Scientist: A helical glutamine, hydrogen-bonded to both a tyrosine and a tryptophan of an antibody Fv, marks this site on a DUF86 domain-containing protein from Sphingobium.

The target is: MSEWDRDRDLLELIIELIGHVQRRVPKLTAADFLVDKDEIDLTAFRLLHIGEATNKLSPEFKARYPAMPWADIYRMRNIISHDYFGLDPHIVWQTAMHGMEELLVICRAELNSLN

The starting Fv is: VH: EVQLQESGPSLVKPSQTLSLTCSVTGDSVTSGLWSWIRKFPGNKLEYMGYIFSADLINYHPSLKSRISITRDTSKNQYYLQLNSVTTEDTATYYCARGLFDYWGQGTSVTVSS VL: DIVLTQSPATLSVTPGDSVSLSCRASQSVTWLLHWYQQKSHESPRLLIKYDDVRMSGIPSRFSGSGSGTDFTLSINSVETEDFGMYFCQQNYNTPYTFGGGTKLEIK

Backbone model:
Amino acid sequence: MSEWDRDRDLLELIIELIGHVQRRVPKLTAADFLVDKDEIDLTAFRLLHIGEATNKLSPEFKARYPAMPWADIYRMRNIISHDYFGLDPHIVWQTAMHGMEELLVICRAELNSLN
Amino acid sequence: EVQLQESGPSLVKPSQTLSLTCSVTGDSVTSGLWSWIRKFPGNKLEYMGYIFSADLINYHPSLKSRISITRDTSKNQYYLQLNSVTTEDTATYYCARGLFDYWGQGTSVTVSS
Amino acid sequence: DIVLTQSPATLSVTPGDSVSLSCRASQSVTWLLHWYQQKSHESPRLLIKYDDVRMSGIPSRFSGSGSGTDFTLSINSVETEDFGMYFCQQNYNTPYTFGGGTKLEIK
Repeated sequence: MSEWDRDRDLLELIIELIGHVQRRVPKLTAADFLVDKDEIDLTAFRLLHIGEATNKLSPEFKARYPAMPWADIYRMRNIISHDYFGLDPHIVWQTAMHGMEELLVICRAELNSLN
Repeated sequence: EVQLQESGPSLVKPSQTLSLTCSVTGDSVTSGLWSWIRKFPGNKLEYMGYIFSADLINYHPSLKSRISITRDTSKNQYYLQLNSVTTEDTATYYCARGLFDYWGQGTSVTVSS
Repeated sequence: DIVLTQSPATLSVTPGDSVSLSCRASQSVTWLLHWYQQKSHESPRLLIKYDDVRMSGIPSRFSGSGSGTDFTLSINSVETEDFGMYFCQQNYNTPYTFGGGTKLEIK
């Protein structure tokens, strides 16, 4: 399997997970989200796997987007994975509402360029 | 609040270069996606392209050979250059942020001799 | 290129009527379909993001629905400030494209 084939699979997964977040979370108010442990956990799980798949993207892919905040994405994934009890629900909300747009654009653009 | 404002010439002669400026307040052009869209006579909207975080640029394929989108972070501005214009480039030009949640007021550009 | 076909081109109504505006995509655009309003001499305003997510400050009489290829903007009880142009837009694939628009006008 080529490095591109692995990146394609990862891009598709990232896009799918972003879709689940973007179709669900904006339908809630911040107030309702911040007190709903089930919504916080579901969203955090999706953000964790978005971060995992993003981290596995090839160095060549990441080098094409040097201004992308790769380190911040990795830091969020680490917080969810290793410090869940210290996880701030407000940060989960902000990431879900505002933090996925750029990543989605990049992932779609890369897939489109191969067609 | 985020605000965008276009500026530039309202009249350009055919074969010249159209140059427009988008001035941004309330957000930094160093991050995020910054776009140019134009509206032709007859209400047709065309997405021209974007600049993303300084290093990624995407252009509409029909414009790729003559369009340039750049930025100046010290002025918090980004720019459109469209080379070799024709009367078919007559349109209202808009700058916009992200998935177009903030738009500039638009600037009307006529290409005629 | 993904073609977005809006219908009808013009919709003439009396204030108080309820209306539906159609946008059909030439292929699935998933949830990445958005609706804009543009009144005379104004910039476009984002009404609905991601198929059915109403933007903050948009009246509840506006709603969106869709199936990946067929999308509807509904306006319950049209008010006089609602007259103008309505556009759909996709960002599923580049080049991003807009529909041709529906003009909502007073009958």

Colleague: That is Gln22, held by LC Tyr50 and LC Trp31. HC and LC mark the antibody's heavy and light chains, each numbered sequentially; unprefixed residues are the target's. All structures and binding effects here are computed, not measured.

Scientist: The first trial, LC Y50K, replaces that tyrosine, which also lies against Gln22. Does it improve binding?

Colleague: No, predicted binding is far worse, and no reliable complex emerges. Flexible lysine probably cannot stand in for the flat ring.

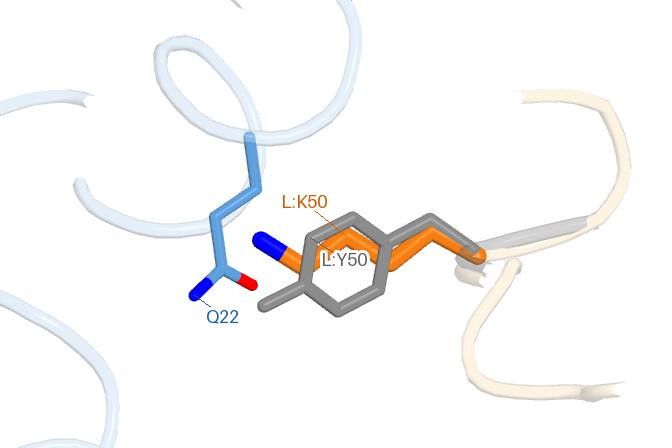
LC Y50K near Gln22, overlaid on the earlier pose, with the old side chain gray, the new one orange and the target blue. Here and below, any dashes link polar atoms that lie close in one sampled model; the text counts only contacts that most of the models share.

Scientist: HC L99W changes a leucine resting on Glu101, while LC Y50N changes Gln22's partner. Is this variant an improvement?

Colleague: No, a large predicted regression, with uncertain docking. Either the added bulk or the lost tyrosine ring could be responsible.

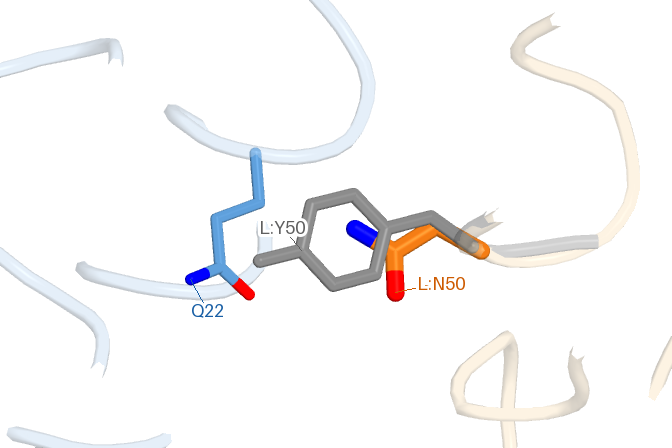
LC Y50N beside Gln22, overlaid on the earlier pose.

Scientist: LC Asn93 hydrogen-bonds to Arg108 and Asn112, and LC Tyr96 grazes Val105. Tell me plainly whether LC N93L with LC Y96V helps or harms.

Colleague: It harms predicted binding badly, leaving no dependable pose. Leucine's side chain cannot make those hydrogen bonds, though losing the tyrosine may also matter.

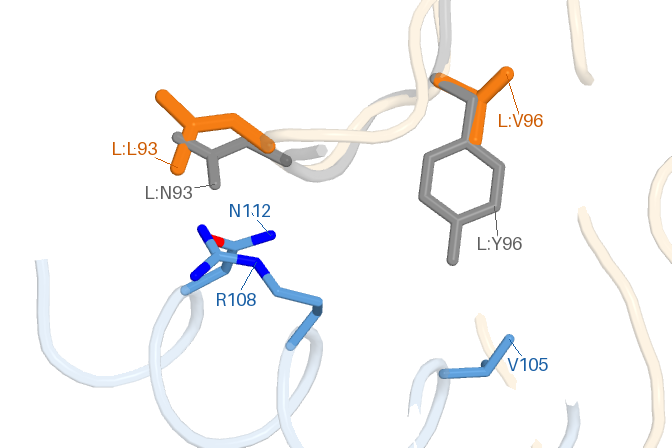
LC N93L and LC Y96V with Val105, Arg108 and Asn112, overlaid on the earlier pose.

Scientist: HC D55S alters a contact with Pro66, and LC Y96R the faint one with Val105. Does the pair favour or disfavour binding?

Colleague: It strongly disfavours binding in the prediction. The placement is unresolved, so I can only suggest that arginine's charge sits poorly near nonpolar Val105.

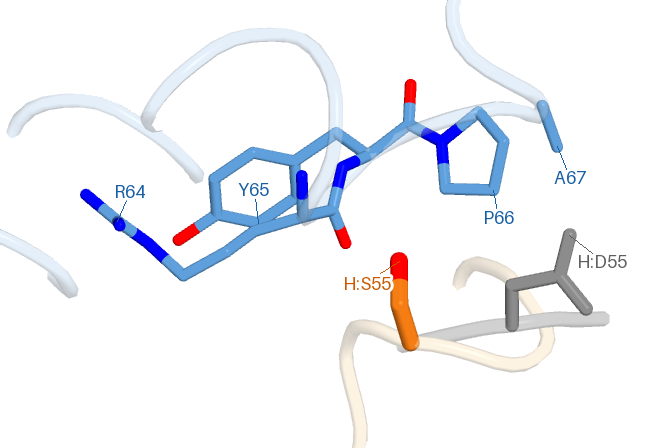
HC D55S near Tyr65 and Pro66, overlaid on the earlier pose.

Scientist: HC Gly32 has a backbone hydrogen bond with Glu102. Your verdict on HC G32N: tighter, looser or the same?

Colleague: Much looser, as modelled, with no convincing fit. The loop may need glycine's flexibility or lack room for a side chain.

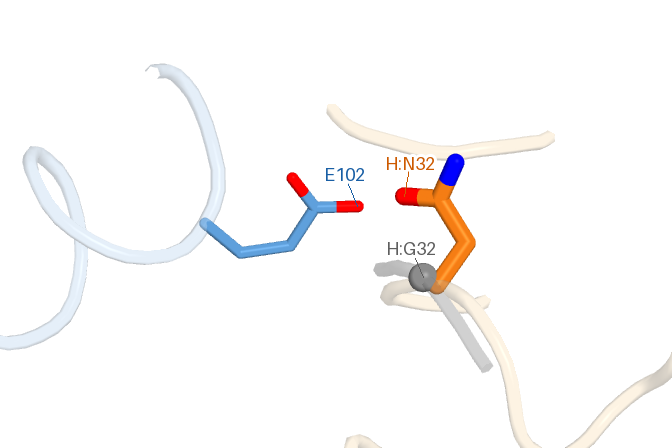
HC G32N beside Glu102.

Scientist: HC Leu33 brushes Glu102 and Val105, and LC Tyr50 holds Gln22. Does HC L33I with LC Y50L improve binding?

Colleague: No, computed binding is far worse and the pose unreliable. Leucine lacks tyrosine's ring and hydroxyl, a plausible cause, but this trial cannot separate the mutations.

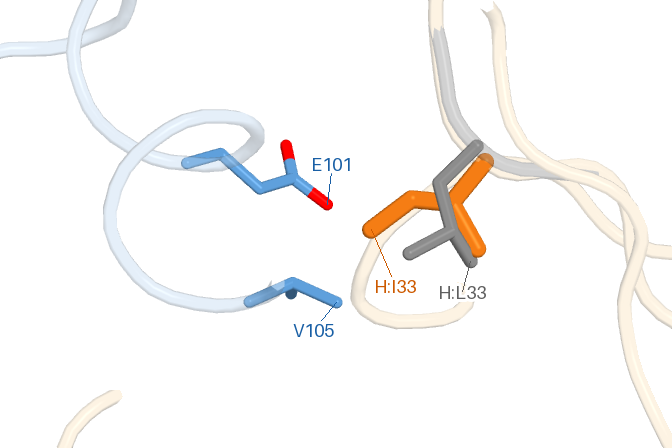
HC L33I with Glu101 and Val105.

Scientist: HC D55R and HC L56V replace residues lying against Pro66 and Tyr65, respectively. Is that an improvement?

Colleague: No, a severe regression in the model, without a trustworthy complex. Reversing a charge and shortening its neighbour might spoil the fit against that target loop. The starting Fv remains the best design so far.

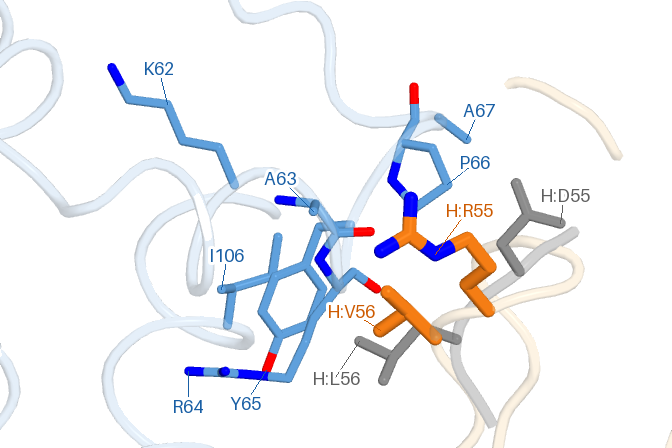
HC D55R and HC L56V near Tyr65, Pro66 and Ile106, overlaid on the earlier pose.

Scientist: HC Ser31 just reaches Glu102, while LC Tyr92 leans on Arg108 and shares a backbone hydrogen bond with it. Does HC S31V with LC Y92W help or harm?

Colleague: It helps predicted binding, and both mutations carry forward. LC Trp92 keeps the Arg108 interactions and also reaches Ile15, while HC Val31 makes no consistent contact. The larger ring bridging those residues is the likelier explanation, though neither mutation is tested alone.

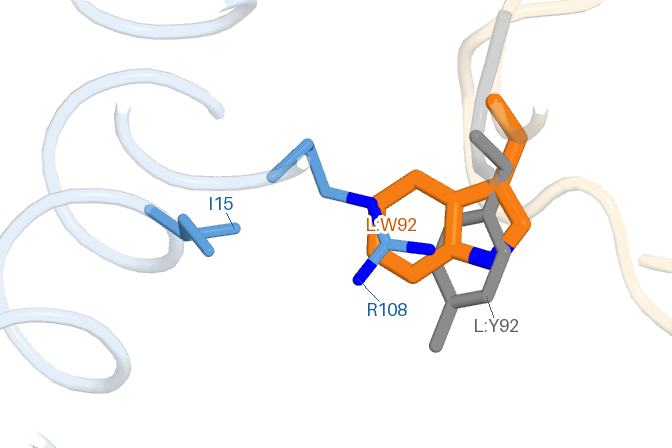
LC Y92W with Ile15 and Arg108.

Scientist: HC Leu33 now rests on Glu101. Comment on HC L33A together with LC W92Y, which removes the tryptophan spanning Ile15 and Arg108.

Colleague: The pair heavily disfavours modelled binding relative to the best design so far, and the docking becomes uncertain. Both side chains shrink, which probably costs packing on each chain.

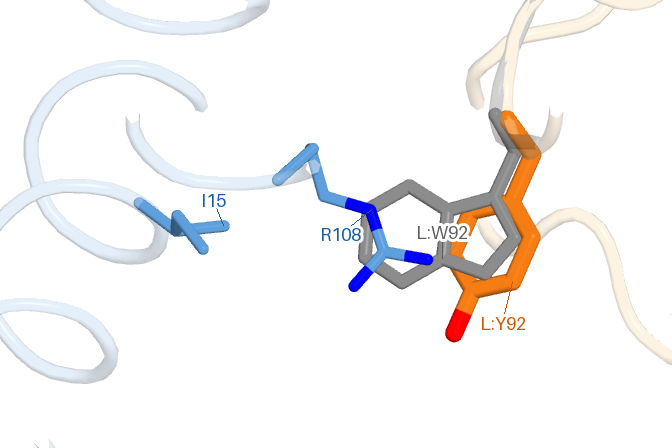
LC W92Y with Ile15 and Arg108, overlaid on the earlier pose.

Scientist: HC Phe52 contacts Met68, Glu102 and Ile106; LC Tyr50 now meets Pro26 as well as Gln22. HC F52P with LC Y50R: tighter, looser or the same?

Colleague: Far looser by prediction, with no settled arrangement. Proline could distort the HC loop, and arginine brings positive charge near Arg23 and Lys27.

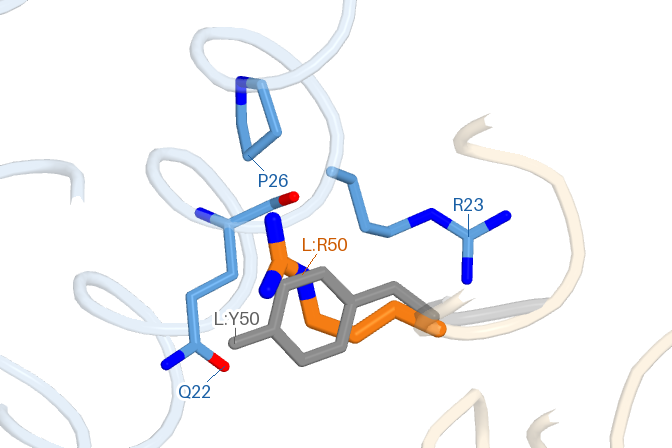
LC Y50R with Gln22, Arg23 and Pro26, overlaid on the earlier pose.

Scientist: HC F52L alone replaces that ring against Met68, Glu102 and Ile106. Does it improve binding?

Colleague: Yes, in the prediction, and it joins the best design so far. Leucine contacts only Glu102 here, so the contacts don't explain the gain. Perhaps a less bulky hydrophobic group lets the loop settle more comfortably.

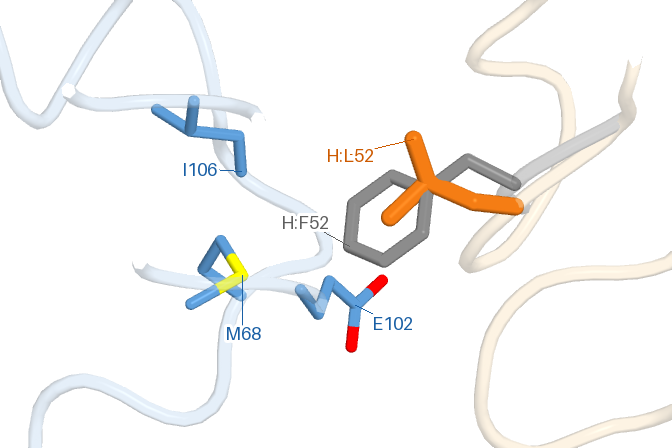
HC F52L with Met68, Glu102 and Ile106.

Scientist: LC W92D puts an acid where tryptophan covers Ile15 and Arg108. Is this variant an improvement?

Colleague: No, a predicted regression. Aspartate keeps the backbone hydrogen bond and forms a salt bridge with Arg108, but the packing disappears, as does LC Asn93's bond to Arg108. The charge pair apparently cannot repay those losses.

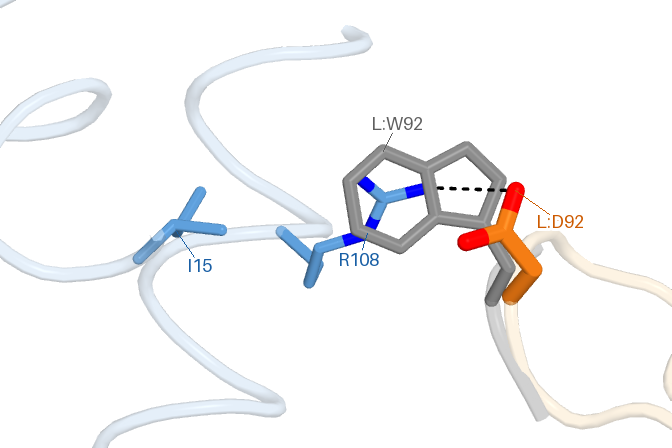
LC W92D with Ile15 and Arg108.

Scientist: LC N93W replaces the asparagine bonded to Arg108 and Asn112. Plainly, does it help or harm?

Colleague: It greatly harms computed binding, and no credible pose remains. Tryptophan is probably too large for this polar spot.

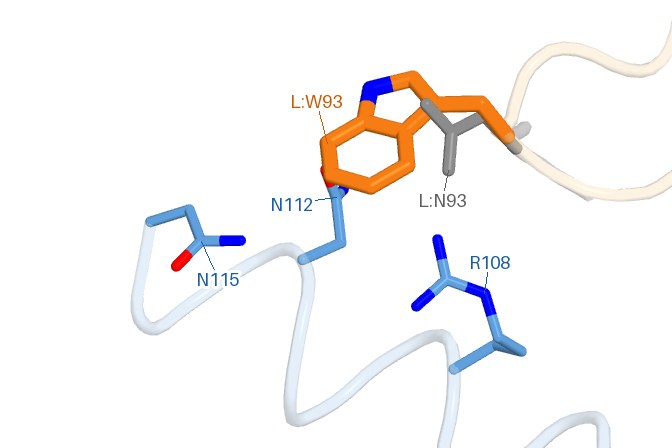
LC N93W with Arg108, Asn112 and Asn115, overlaid on the earlier pose.

Scientist: LC Tyr96 only skims Val105. Does LC Y96N favour or disfavour binding?

Colleague: It disfavours binding in the model. Asparagine finds no lasting contact, and a salt bridge between LC Lys49 and Glu101 is lost elsewhere. The ring may support the interface indirectly.

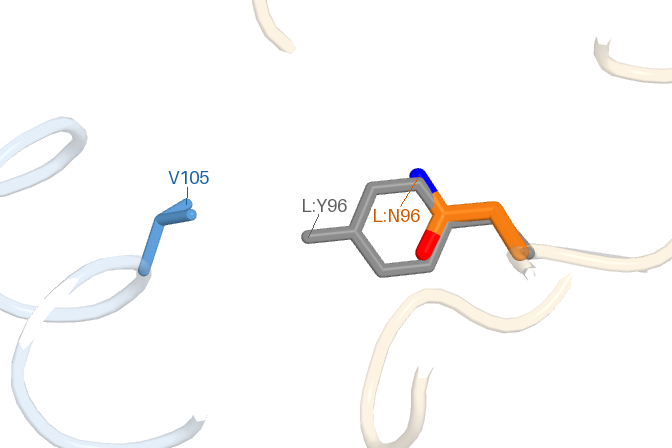
LC Y96N near Val105.

Scientist: HC L52V shortens the leucine lying against Glu102. What's the verdict?

Colleague: Looser, as predicted. Valine still meets Glu102, and HC Leu56 even gains Ile106, so the contacts offer no clear reason. Leucine may be the best compromise in size and shape between phenylalanine and valine.

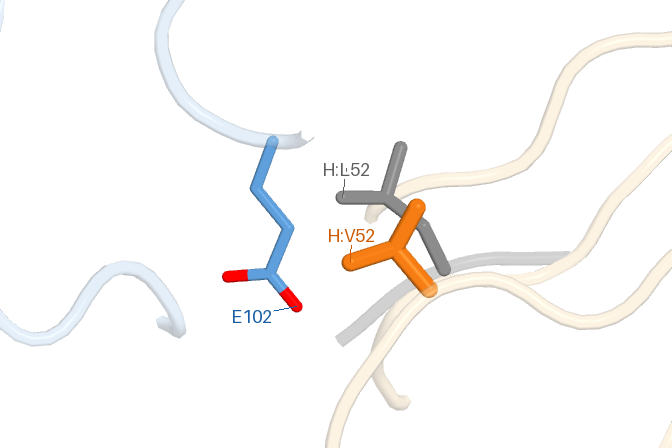
HC L52V beside Glu102.

Scientist: LC Y50H swaps the ring that touches Pro26 and hydrogen-bonds to Gln22. Does it improve binding?

Colleague: No, it makes predicted binding far worse. Histidine still lies against Gln22 but loses the hydrogen bond and Pro26. This suggests that tyrosine's reach and hydroxyl matter beyond simply having a ring.

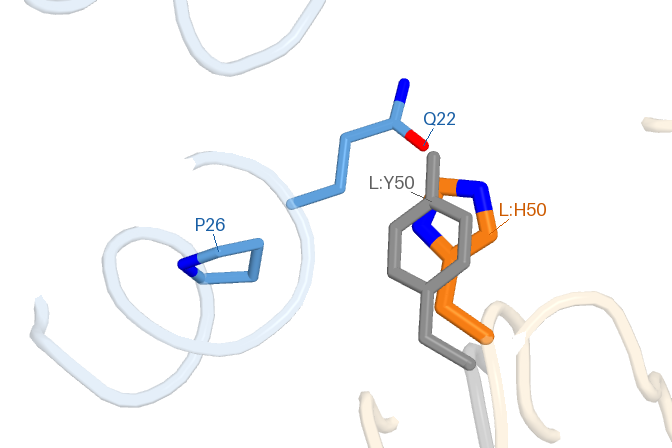
LC Y50H with Gln22 and Pro26.

Scientist: HC Gly32 now only grazes Glu102, and LC Asp52 forms a salt bridge with Lys27. Is HC G32D with LC D52N an improvement?

Colleague: No, a large computed regression, with the placement unclear. One mutation replaces glycine with an acid near an acidic patch, and the other neutralizes Lys27's partner. Either could hurt.

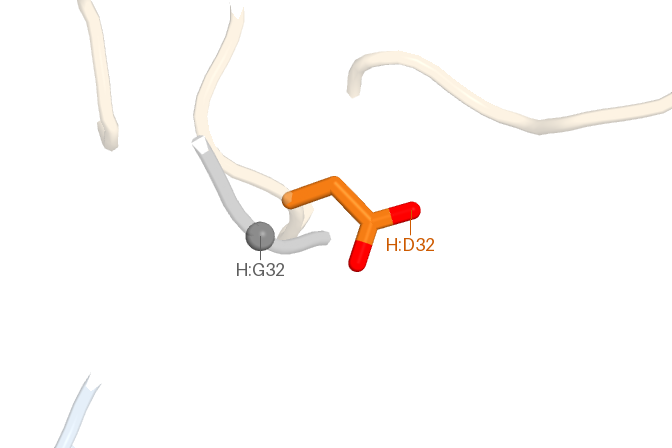
HC G32D overlaid on the earlier pose, with no target residue close enough to draw.

Scientist: HC Leu33 currently sits against Val105, and HC Asp55 has no stable contact. Does HC L33I with HC D55N help or harm?

Colleague: It helps predicted binding, and both are kept. Isoleucine contacts Glu101 as well as Val105, HC Asn55 still has no steady partner, and LC Asn93 loses its bond to Asn112. Better packing or less negative charge near the target's glutamates could explain the gain. It also points to LC Y50L as the likelier problem in the earlier pairing with HC L33I.

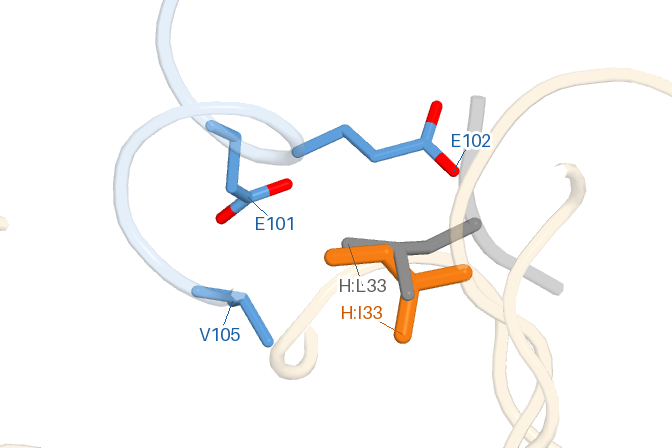
HC L33I with Glu101, Glu102 and Val105.

Scientist: Which design is best overall?

Colleague: That one, carrying HC S31V, HC L33I, HC F52L, HC D55N and LC Y92W. Its predicted binding is far better than the starting Fv's, and its interface is modelled with confidence.

Its sequence is: VH: EVQLQESGPSLVKPSQTLSLTCSVTGDSVTVGIWSWIRKFPGNKLEYMGYILSANLINYHPSLKSRISITRDTSKNQYYLQLNSVTTEDTATYYCARGLFDYWGQGTSVTVSS VL: DIVLTQSPATLSVTPGDSVSLSCRASQSVTWLLHWYQQKSHESPRLLIKYDDVRMSGIPSRFSGSGSGTDFTLSINSVETEDFGMYFCQQNWNTPYTFGGGTKLEIK

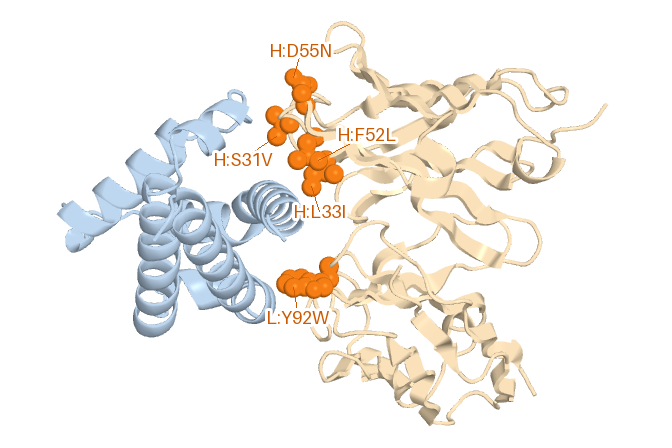
The final complex, with the target pale blue, the binder pale orange and side chains that differ from the start as orange spheres.

Scientist: So what does this target want from a binder?

Colleague: The predictions favour LC Tyr50 against Gln22, LC Trp92 across Ile15 and Arg108, and small, polar LC Asn93 bonding to Arg108. They also favour medium-sized hydrophobic side chains along the helix bearing Glu101, Glu102 and Val105: HC Leu52 and, less certainly, HC Ile33.

LC Trp31 packs broadly around Gln22, while LC Lys49, LC Asp51 and LC Asp52 pair with Glu101, Arg23 and Lys27, respectively. HC Ser53 and the HC Ala54 backbone hydrogen-bond to Glu102. No trial isolates these contributions.

The predictions argue against giving HC Gly32 a side chain, shrinking HC Leu52 to valine, putting bulk at LC Asn93, or trading aromatic packing for a salt bridge. They favour keeping LC Tyr96 too, however little of the target it touches.